Editing a minibinder against a Streptomyces TlpA family protein disulfide reductase

The starting design, an 88-residue minibinder, lays its third and fifth strands along an extended segment of a Streptomyces TlpA family protein disulfide reductase. All structures and outcomes here are computed, with no experiment behind them.

Target: MKRPCRAAILTAAFATALAGCSAPEEPLRTYRSLPEQPLFRSIRPADRPDAPALAGTSLAGKPLSLADHRGEVVVVNAWASWCGPCRAEAPALNRIQRELGDRGVRVMGINNDTELGDARAFEGDYALGYPSLHDPLGKQFFKLPKGLVNTQGLPFTVFVDRAGKLAGAVSGGVSEEDLEAILGALLKEKSGAG

Starting design: GDNFLTLVALGDRIPVFGADPPSPDDDEYNFLRPERIEIDDDGIVTITVPADQVDDEDEFTAYVIYYDRDTGILYPRRNRFILEEDLQ

Modelled complex:
Amino acid sequence: MKRPCRAAILTAAFATALAGCSAPEEPLRTYRSLPEQPLFRSIRPADRPDAPALAGTSLAGKPLSLADHRGEVVVVNAWASWCGPCRAEAPALNRIQRELGDRGVRVMGINNDTELGDARAFEGDYALGYPSLHDPLGKQFFKLPKGLVNTQGLPFTVFVDRAGKLAGAVSGGVSEEDLEAILGALLKEKSGAG
Amino acid sequence: GDNFLTLVALGDRIPVFGADPPSPDDDEYNFLRPERIEIDDDGIVTITVPADQVDDEDEFTAYVIYYDRDTGILYPRRNRFILEEDLQ
Repeated sequence: MKRPCRAAILTAAFATALAGCSAPEEPLRTYRSLPEQPLFRSIRPADRPDAPALAGTSLAGKPLSLADHRGEVVVVNAWASWCGPCRAEAPALNRIQRELGDRGVRVMGINNDTELGDARAFEGDYALGYPSLHDPLGKQFFKLPKGLVNTQGLPFTVFVDRAGKLAGAVSGGVSEEDLEAILGALLKEKSGAG
Repeated sequence: GDNFLTLVALGDRIPVFGADPPSPDDDEYNFLRPERIEIDDDGIVTITVPADQVDDEDEFTAYVIYYDRDTGILYPRRNRFILEEDLQ
């Protein structure tokens, strides 16, 4: 409740100078939180480390390297065919690649299936519109800085800015809404080369 | 140490901050100025805030942001905040 200070003019020449005026204070309210999303980590541009050299052989047997996408914002998604939340988020990643690809966004997967056939079946079943490294031993995961993302569970998503630096990560599933917000902010950043 | 800063940004927009360290005076986000912030061992946040900062609503969405000044890492987490007296 706010009440304006209303000074009464007193004919006593000095009483008004001593009369204090205090604005009413707002009542205090106490709230408790209900967390609604998985952990997201964001790194300020000045503090971003260089992304590691994520490179190897795709599920199709072709060379695939993060370094080839310098100048683009890269969404690196770790997944496996047996991972339920990975299946749930795959359509959003497909839409991101389709809708933002011409705006400088690249999706790159890292697949952790032991059997290449399982990975290829998933890729076909979900019509993934982006390539993935095959990484059954998790060697690409070991290159990621500790403390950025929990690589002991799937999925996780790492964001690389246009200068090739690690900009953030999500441990667990990621929604399309969160992807669009994160990528929108990264796309608006000035290029480190510009 | 004392290298963590905790901020609460009203709304559902995920914060992706620029080059400067985050500050409650930053106009880019609707930062609340709570008189108290407490975080328990389960990660539940309790805030005490003047009612006009949240339009005296019974619930609202906000990001709780931990900022590690040594690493520059932000840990925003989306939360729904419920008036404590309504949680029975």

Backbone hydrogen bonds join the binder to the target between Pro27 and Ser42. Several binder side chains gather around target Tyr31, while binder Ile14 and Val16 rest on the target helix bearing Ile182. Each trial edits the template, meaning the best design so far.

The first trial combines Asp52His and Phe60Ile. The bottom line is that predicted binding is unaffected. His52 replaces a like-charge encounter with target Glu26 by a hydrogen bond involving the backbone, and Ile60 meets target Tyr31 as the phenylalanine did. Relieving the repulsion brings no evident net gain.

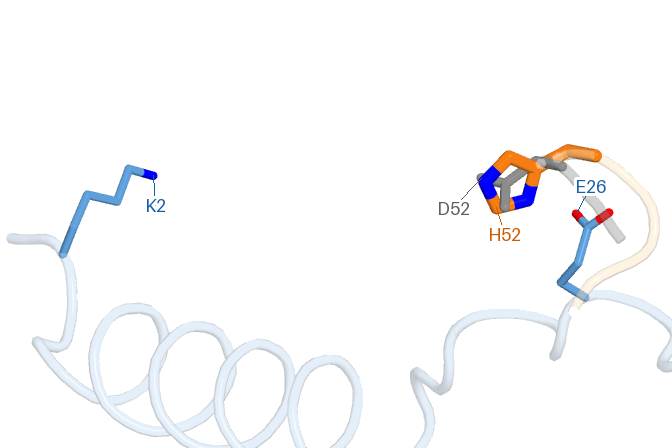
Asp52His near target Lys2 and Glu26, with the old side chain gray, the new one orange and target residues blue. These views use one predicted model apiece and draw its polar contacts as dashes; only those that persist from model to model count as bonds in the text.

The Val16Phe and Arg33Phe variant's predicted affinity rises far above the template's. Neither new ring touches the target steadily, and position 16 gives up target Ile182 and Ala185. However, binder Phe17 now settles against target Arg41, Ser42 and Ile182, so the gain may come from a rearranged loop. Both edits are carried forward.

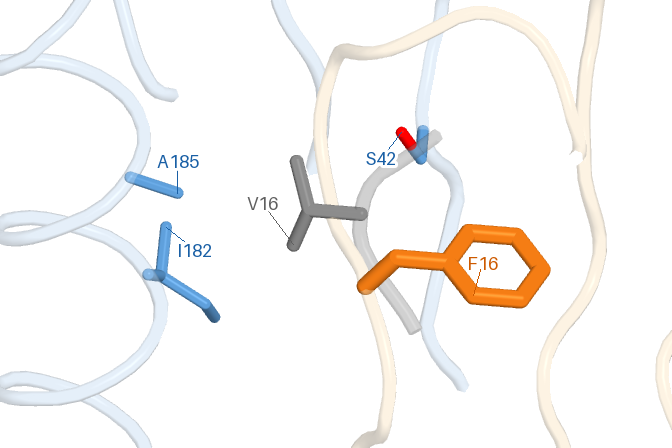
Val16Phe with target Ser42, Ile182 and Ala185.

With Ile73Leu and Asn79Gln, the binder should bind far less avidly than the template. Ile73 had rested on target Arg41, and Asn79 had hydrogen-bonded to target Ser33 and touched Pro35. The variant cannot be placed reliably on the target, so there are no new contacts to explain the loss.

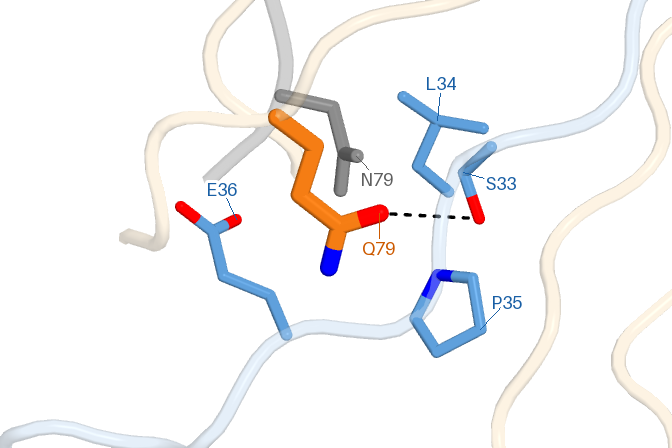
Asn79Gln with target Ser33, Leu34, Pro35 and Glu36.

For Pro76Phe, the prediction is improved binding. Both residues lie against target Phe40, but phenylalanine adds a backbone hydrogen bond to it. Proline has no amide hydrogen to donate, so the replacement plausibly completes the strand pairing. Binder Arg80 also regains its backbone bond to target Leu34. The edit joins the template.

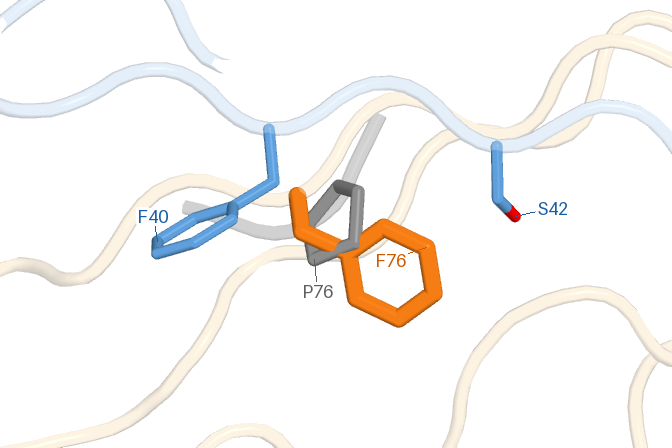
Pro76Phe with target Phe40 and Ser42.

With Ile14Met and Phe16Ile, affinity probably climbs above the template's. Position 14 moves from target Phe40 to Ala181, and Ile16 grazes target Ala185 where Phe16 had no lasting contact. Binder Phe17 now reaches target Phe159, suggesting a snugger hydrophobic fit, although binder Arg13 loses its salt bridge to target Glu177. Both edits are kept.

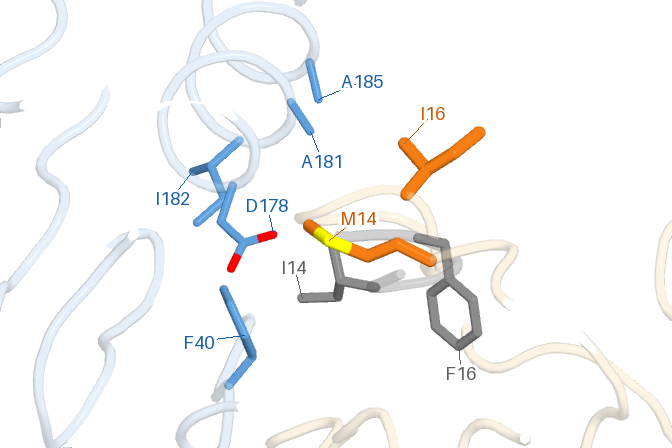
Ile14Met and Phe16Ile with target Phe40, Asp178, Ala181, Ile182 and Ala185.

The Ile73Tyr binder should bind about as avidly as the template. The larger ring keeps target Ile43 and trades Arg41 for Gly147 and Leu148. There appears to be room for it but no advantage, and Ile73 stays.

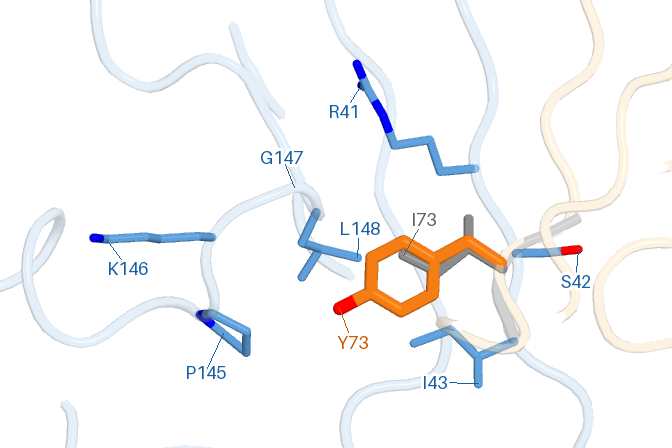
Ile73Tyr with target Arg41 to Ile43 and Pro145 to Leu148.

Pairing Ile47Thr with Asp56Leu gives poorer predicted binding. Thr47 preserves the backbone bond to target Tyr31. Leu56 touches that tyrosine and forms a backbone-mediated bond with target Arg29, but cannot keep the aspartate's salt bridge to it, which passes to binder Asp58. Binder Val54 loses Tyr31. Either edit could be responsible.

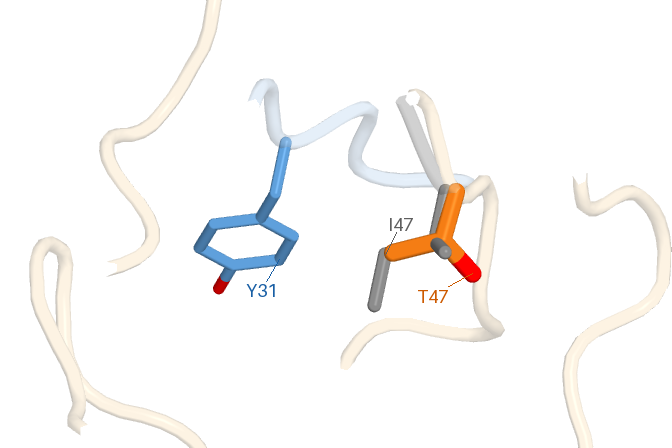
Ile47Thr with target Tyr31.

The Ile47Tyr variant's affinity probably sinks below the template's. The backbone bond to target Tyr31 again survives, while binder Val49 loses that ring and binder Glu35 loses target Leu28. Together with the threonine result, this suggests that isoleucine's shape and hydrophobicity help position the strand.

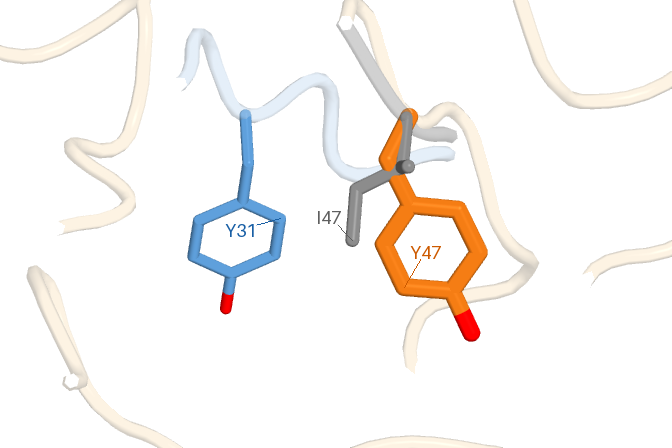
Ile47Tyr with target Tyr31.

A binder carrying Phe81Glu and Leu87Gln should bind much less avidly than the template. Phe81 had covered target Tyr31, Arg32 and Ser33; Glu81 retains only Tyr31 of these and forms a salt bridge with target Arg29. Gln87 lets go of target Arg32, and binder Arg78 loses its backbone bond to target Glu36. The new charge pair apparently cannot repay these losses.

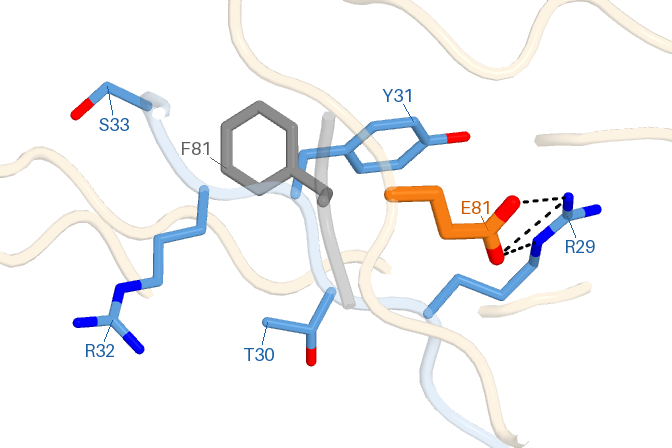
Phe81Glu with target Arg29 to Ser33.

For Tyr66Ile with Leu87Asp, predicted binding is essentially unchanged. Position 66 loses a faint contact with target Leu39, and position 87 again leaves target Arg32. Leu87 therefore seems dispensable, which points to Phe81Glu as the likelier cause of the preceding loss. The template is retained.

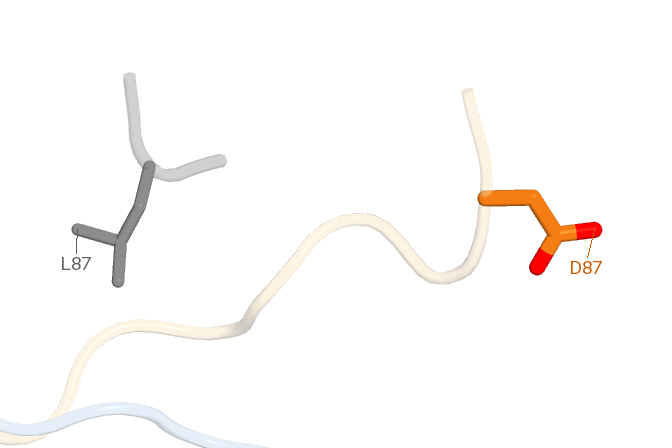
Leu87Asp, with the old binder overlaid on the new pose and no target residue close enough to draw.

The Arg78Asn variant's affinity probably stays level with the template's. Arg78 had a salt bridge and backbone bond to target Glu36 and also engaged Gln37, which Asn78 merely brushes. Binder Arg77 gains a hydrogen bond to the target's Gln37 backbone, perhaps compensating. Arg78 remains.

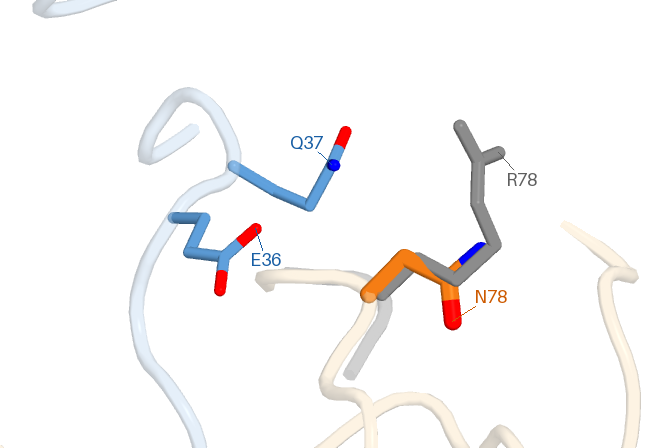
Arg78Asn with target Glu36 and Gln37.

With Met14Pro and Gly18Asp, the binder is expected to bind far less avidly. Pro14 hardly reaches target Ala181, which methionine lay against. Asp18 loses glycine's backbone hydrogen bond to target Ser42 and only skims Arg44 and Pro45. Between them, binder Phe17 loses target Arg41, Phe159 and Gly168. Both edits restrict backbone freedom, so either might pull the ring out of place.

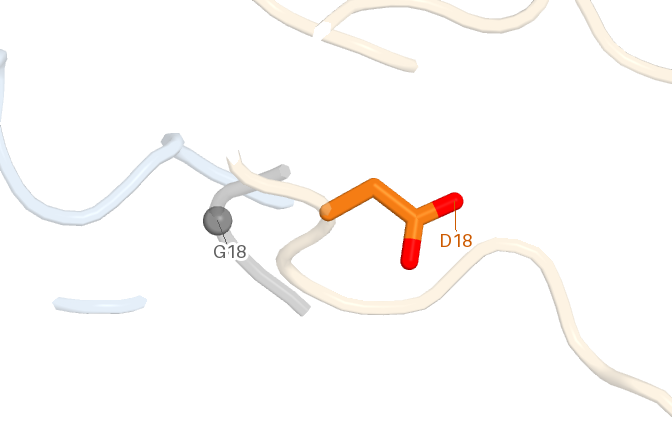
Gly18Asp, with the old binder superimposed on the new pose and no target residue near enough to show.

The computed verdict on Tyr75Arg with Ile82Val is no appreciable change in binding. Arg75 gives up target Leu39 and stays against target Arg41 despite their like charges. Val82 reproduces isoleucine's backbone bond to target Arg32 and its contact with Leu34, so the shorter side chain seems sufficient. Neither edit is adopted.

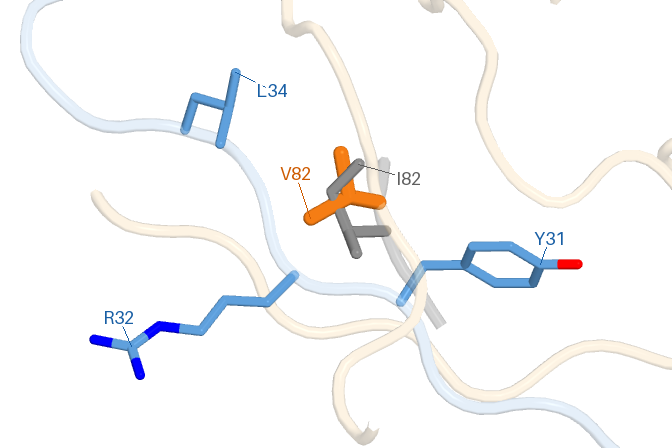
Ile82Val with target Tyr31, Arg32 and Leu34.

With Phe17Lys and Phe76Met, predicted affinity falls far below the template's. Phe17 had nestled among target Arg41, Ser42, Phe159, Ala167, Gly168, Ile182 and Leu186, whereas Lys17 makes no stable contact. Met76 keeps the backbone bond to target Phe40 but no longer packs against it. A charged side chain suits the largely hydrophobic pocket poorly, making Phe17Lys the stronger suspect, though the edits are not tested separately.

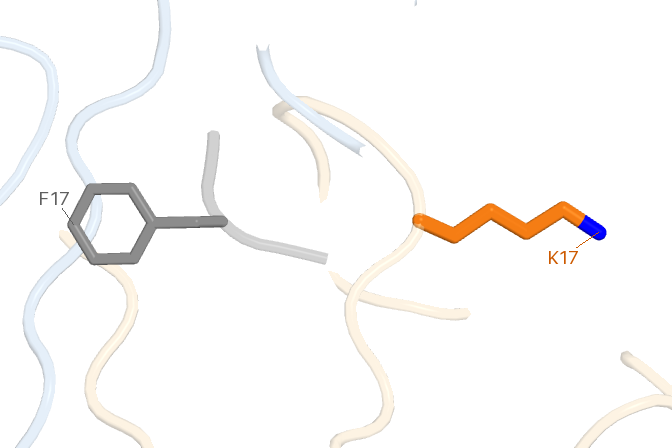
Phe17Lys, with the old binder laid over the new pose and no target residue close enough to draw.

The Ala51Gly binder should bind about as tightly as the template. Glycine loses the packing against target Pro27 and Arg29 but keeps the backbone bond to Pro27, so the methyl group seems to matter little. Ala51 stays.

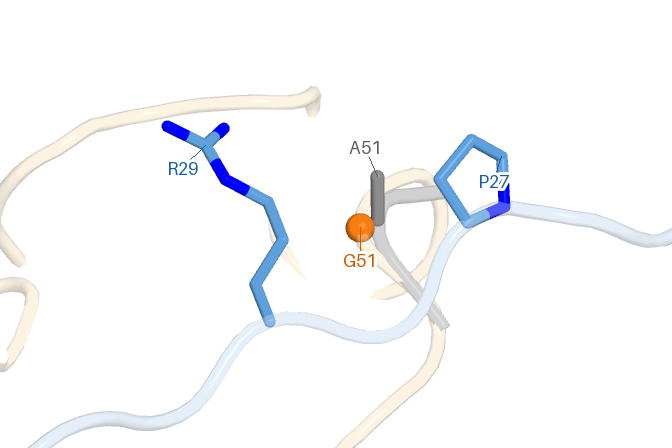
Ala51Gly with target Pro27 and Arg29.

Arg36Glu with Gly72Asn leaves predicted binding where it was. Binder position 36 has no steady target contact with either charge. Asn72 leans on target Asp47, which glycine scarcely reached, but this added contact brings no evident benefit, and the pair is set aside.

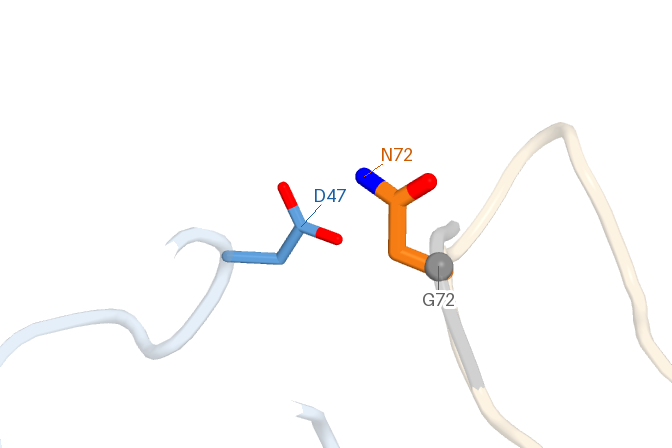
Gly72Asn with target Asp47.

With Asp56Glu and Gly72Thr, affinity probably remains level with the template's. Glu56 exchanges the salt bridge to target Arg29 for a backbone-mediated bond and comes near the like-charged target Glu26. Binder Asp58 takes over the salt bridge, perhaps offsetting this. Thr72 meets target Asp47 much as asparagine did. The template stands.

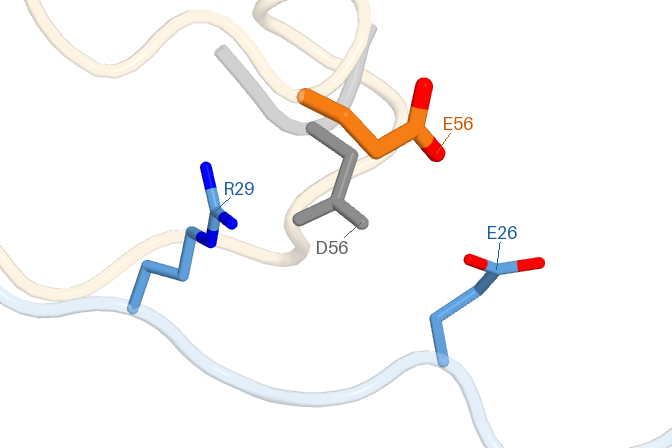
Asp56Glu with target Glu26 and Arg29.

The best design overall differs from the start by Ile14Met, Val16Ile, Arg33Phe and Pro76Phe. It is predicted to bind far better, with a confidently modelled interface.

Final design: GDNFLTLVALGDRMPIFGADPPSPDDDEYNFLFPERIEIDDDGIVTITVPADQVDDEDEFTAYVIYYDRDTGILYFRRNRFILEEDLQ

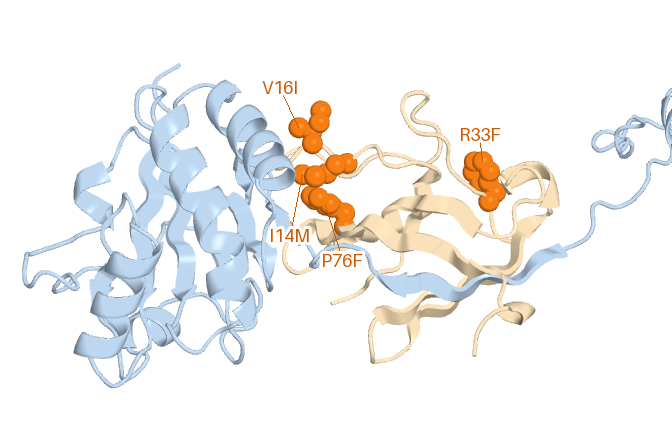
The final complex, with the target pale blue, the binder pale orange and side chains that differ from the start as orange spheres.

For this target, the predictions favor continuous backbone pairing along its extended segment, together with an aromatic anchor, binder Phe17, in the pocket by target Phe159, Ile182 and Leu186. The anchor's loop fares best with Met14, Ile16 and a flexible Gly18. Binder position 76 prefers phenylalanine to proline, offering both a backbone donor and a ring to target Phe40. Near target Tyr31, the preferred binder residues are a branched, hydrophobic Ile47 and an aromatic Phe81.

The combinations to avoid are those that put charge at binder positions 17 or 81, stiffen the anchor's loop, or pair Leu73 with Gln79, along with threonine or tyrosine at 47. Binder positions 51, 52, 72, 78 and 87 appear tolerant, and adjusting their charges or contacts yields no predicted gain.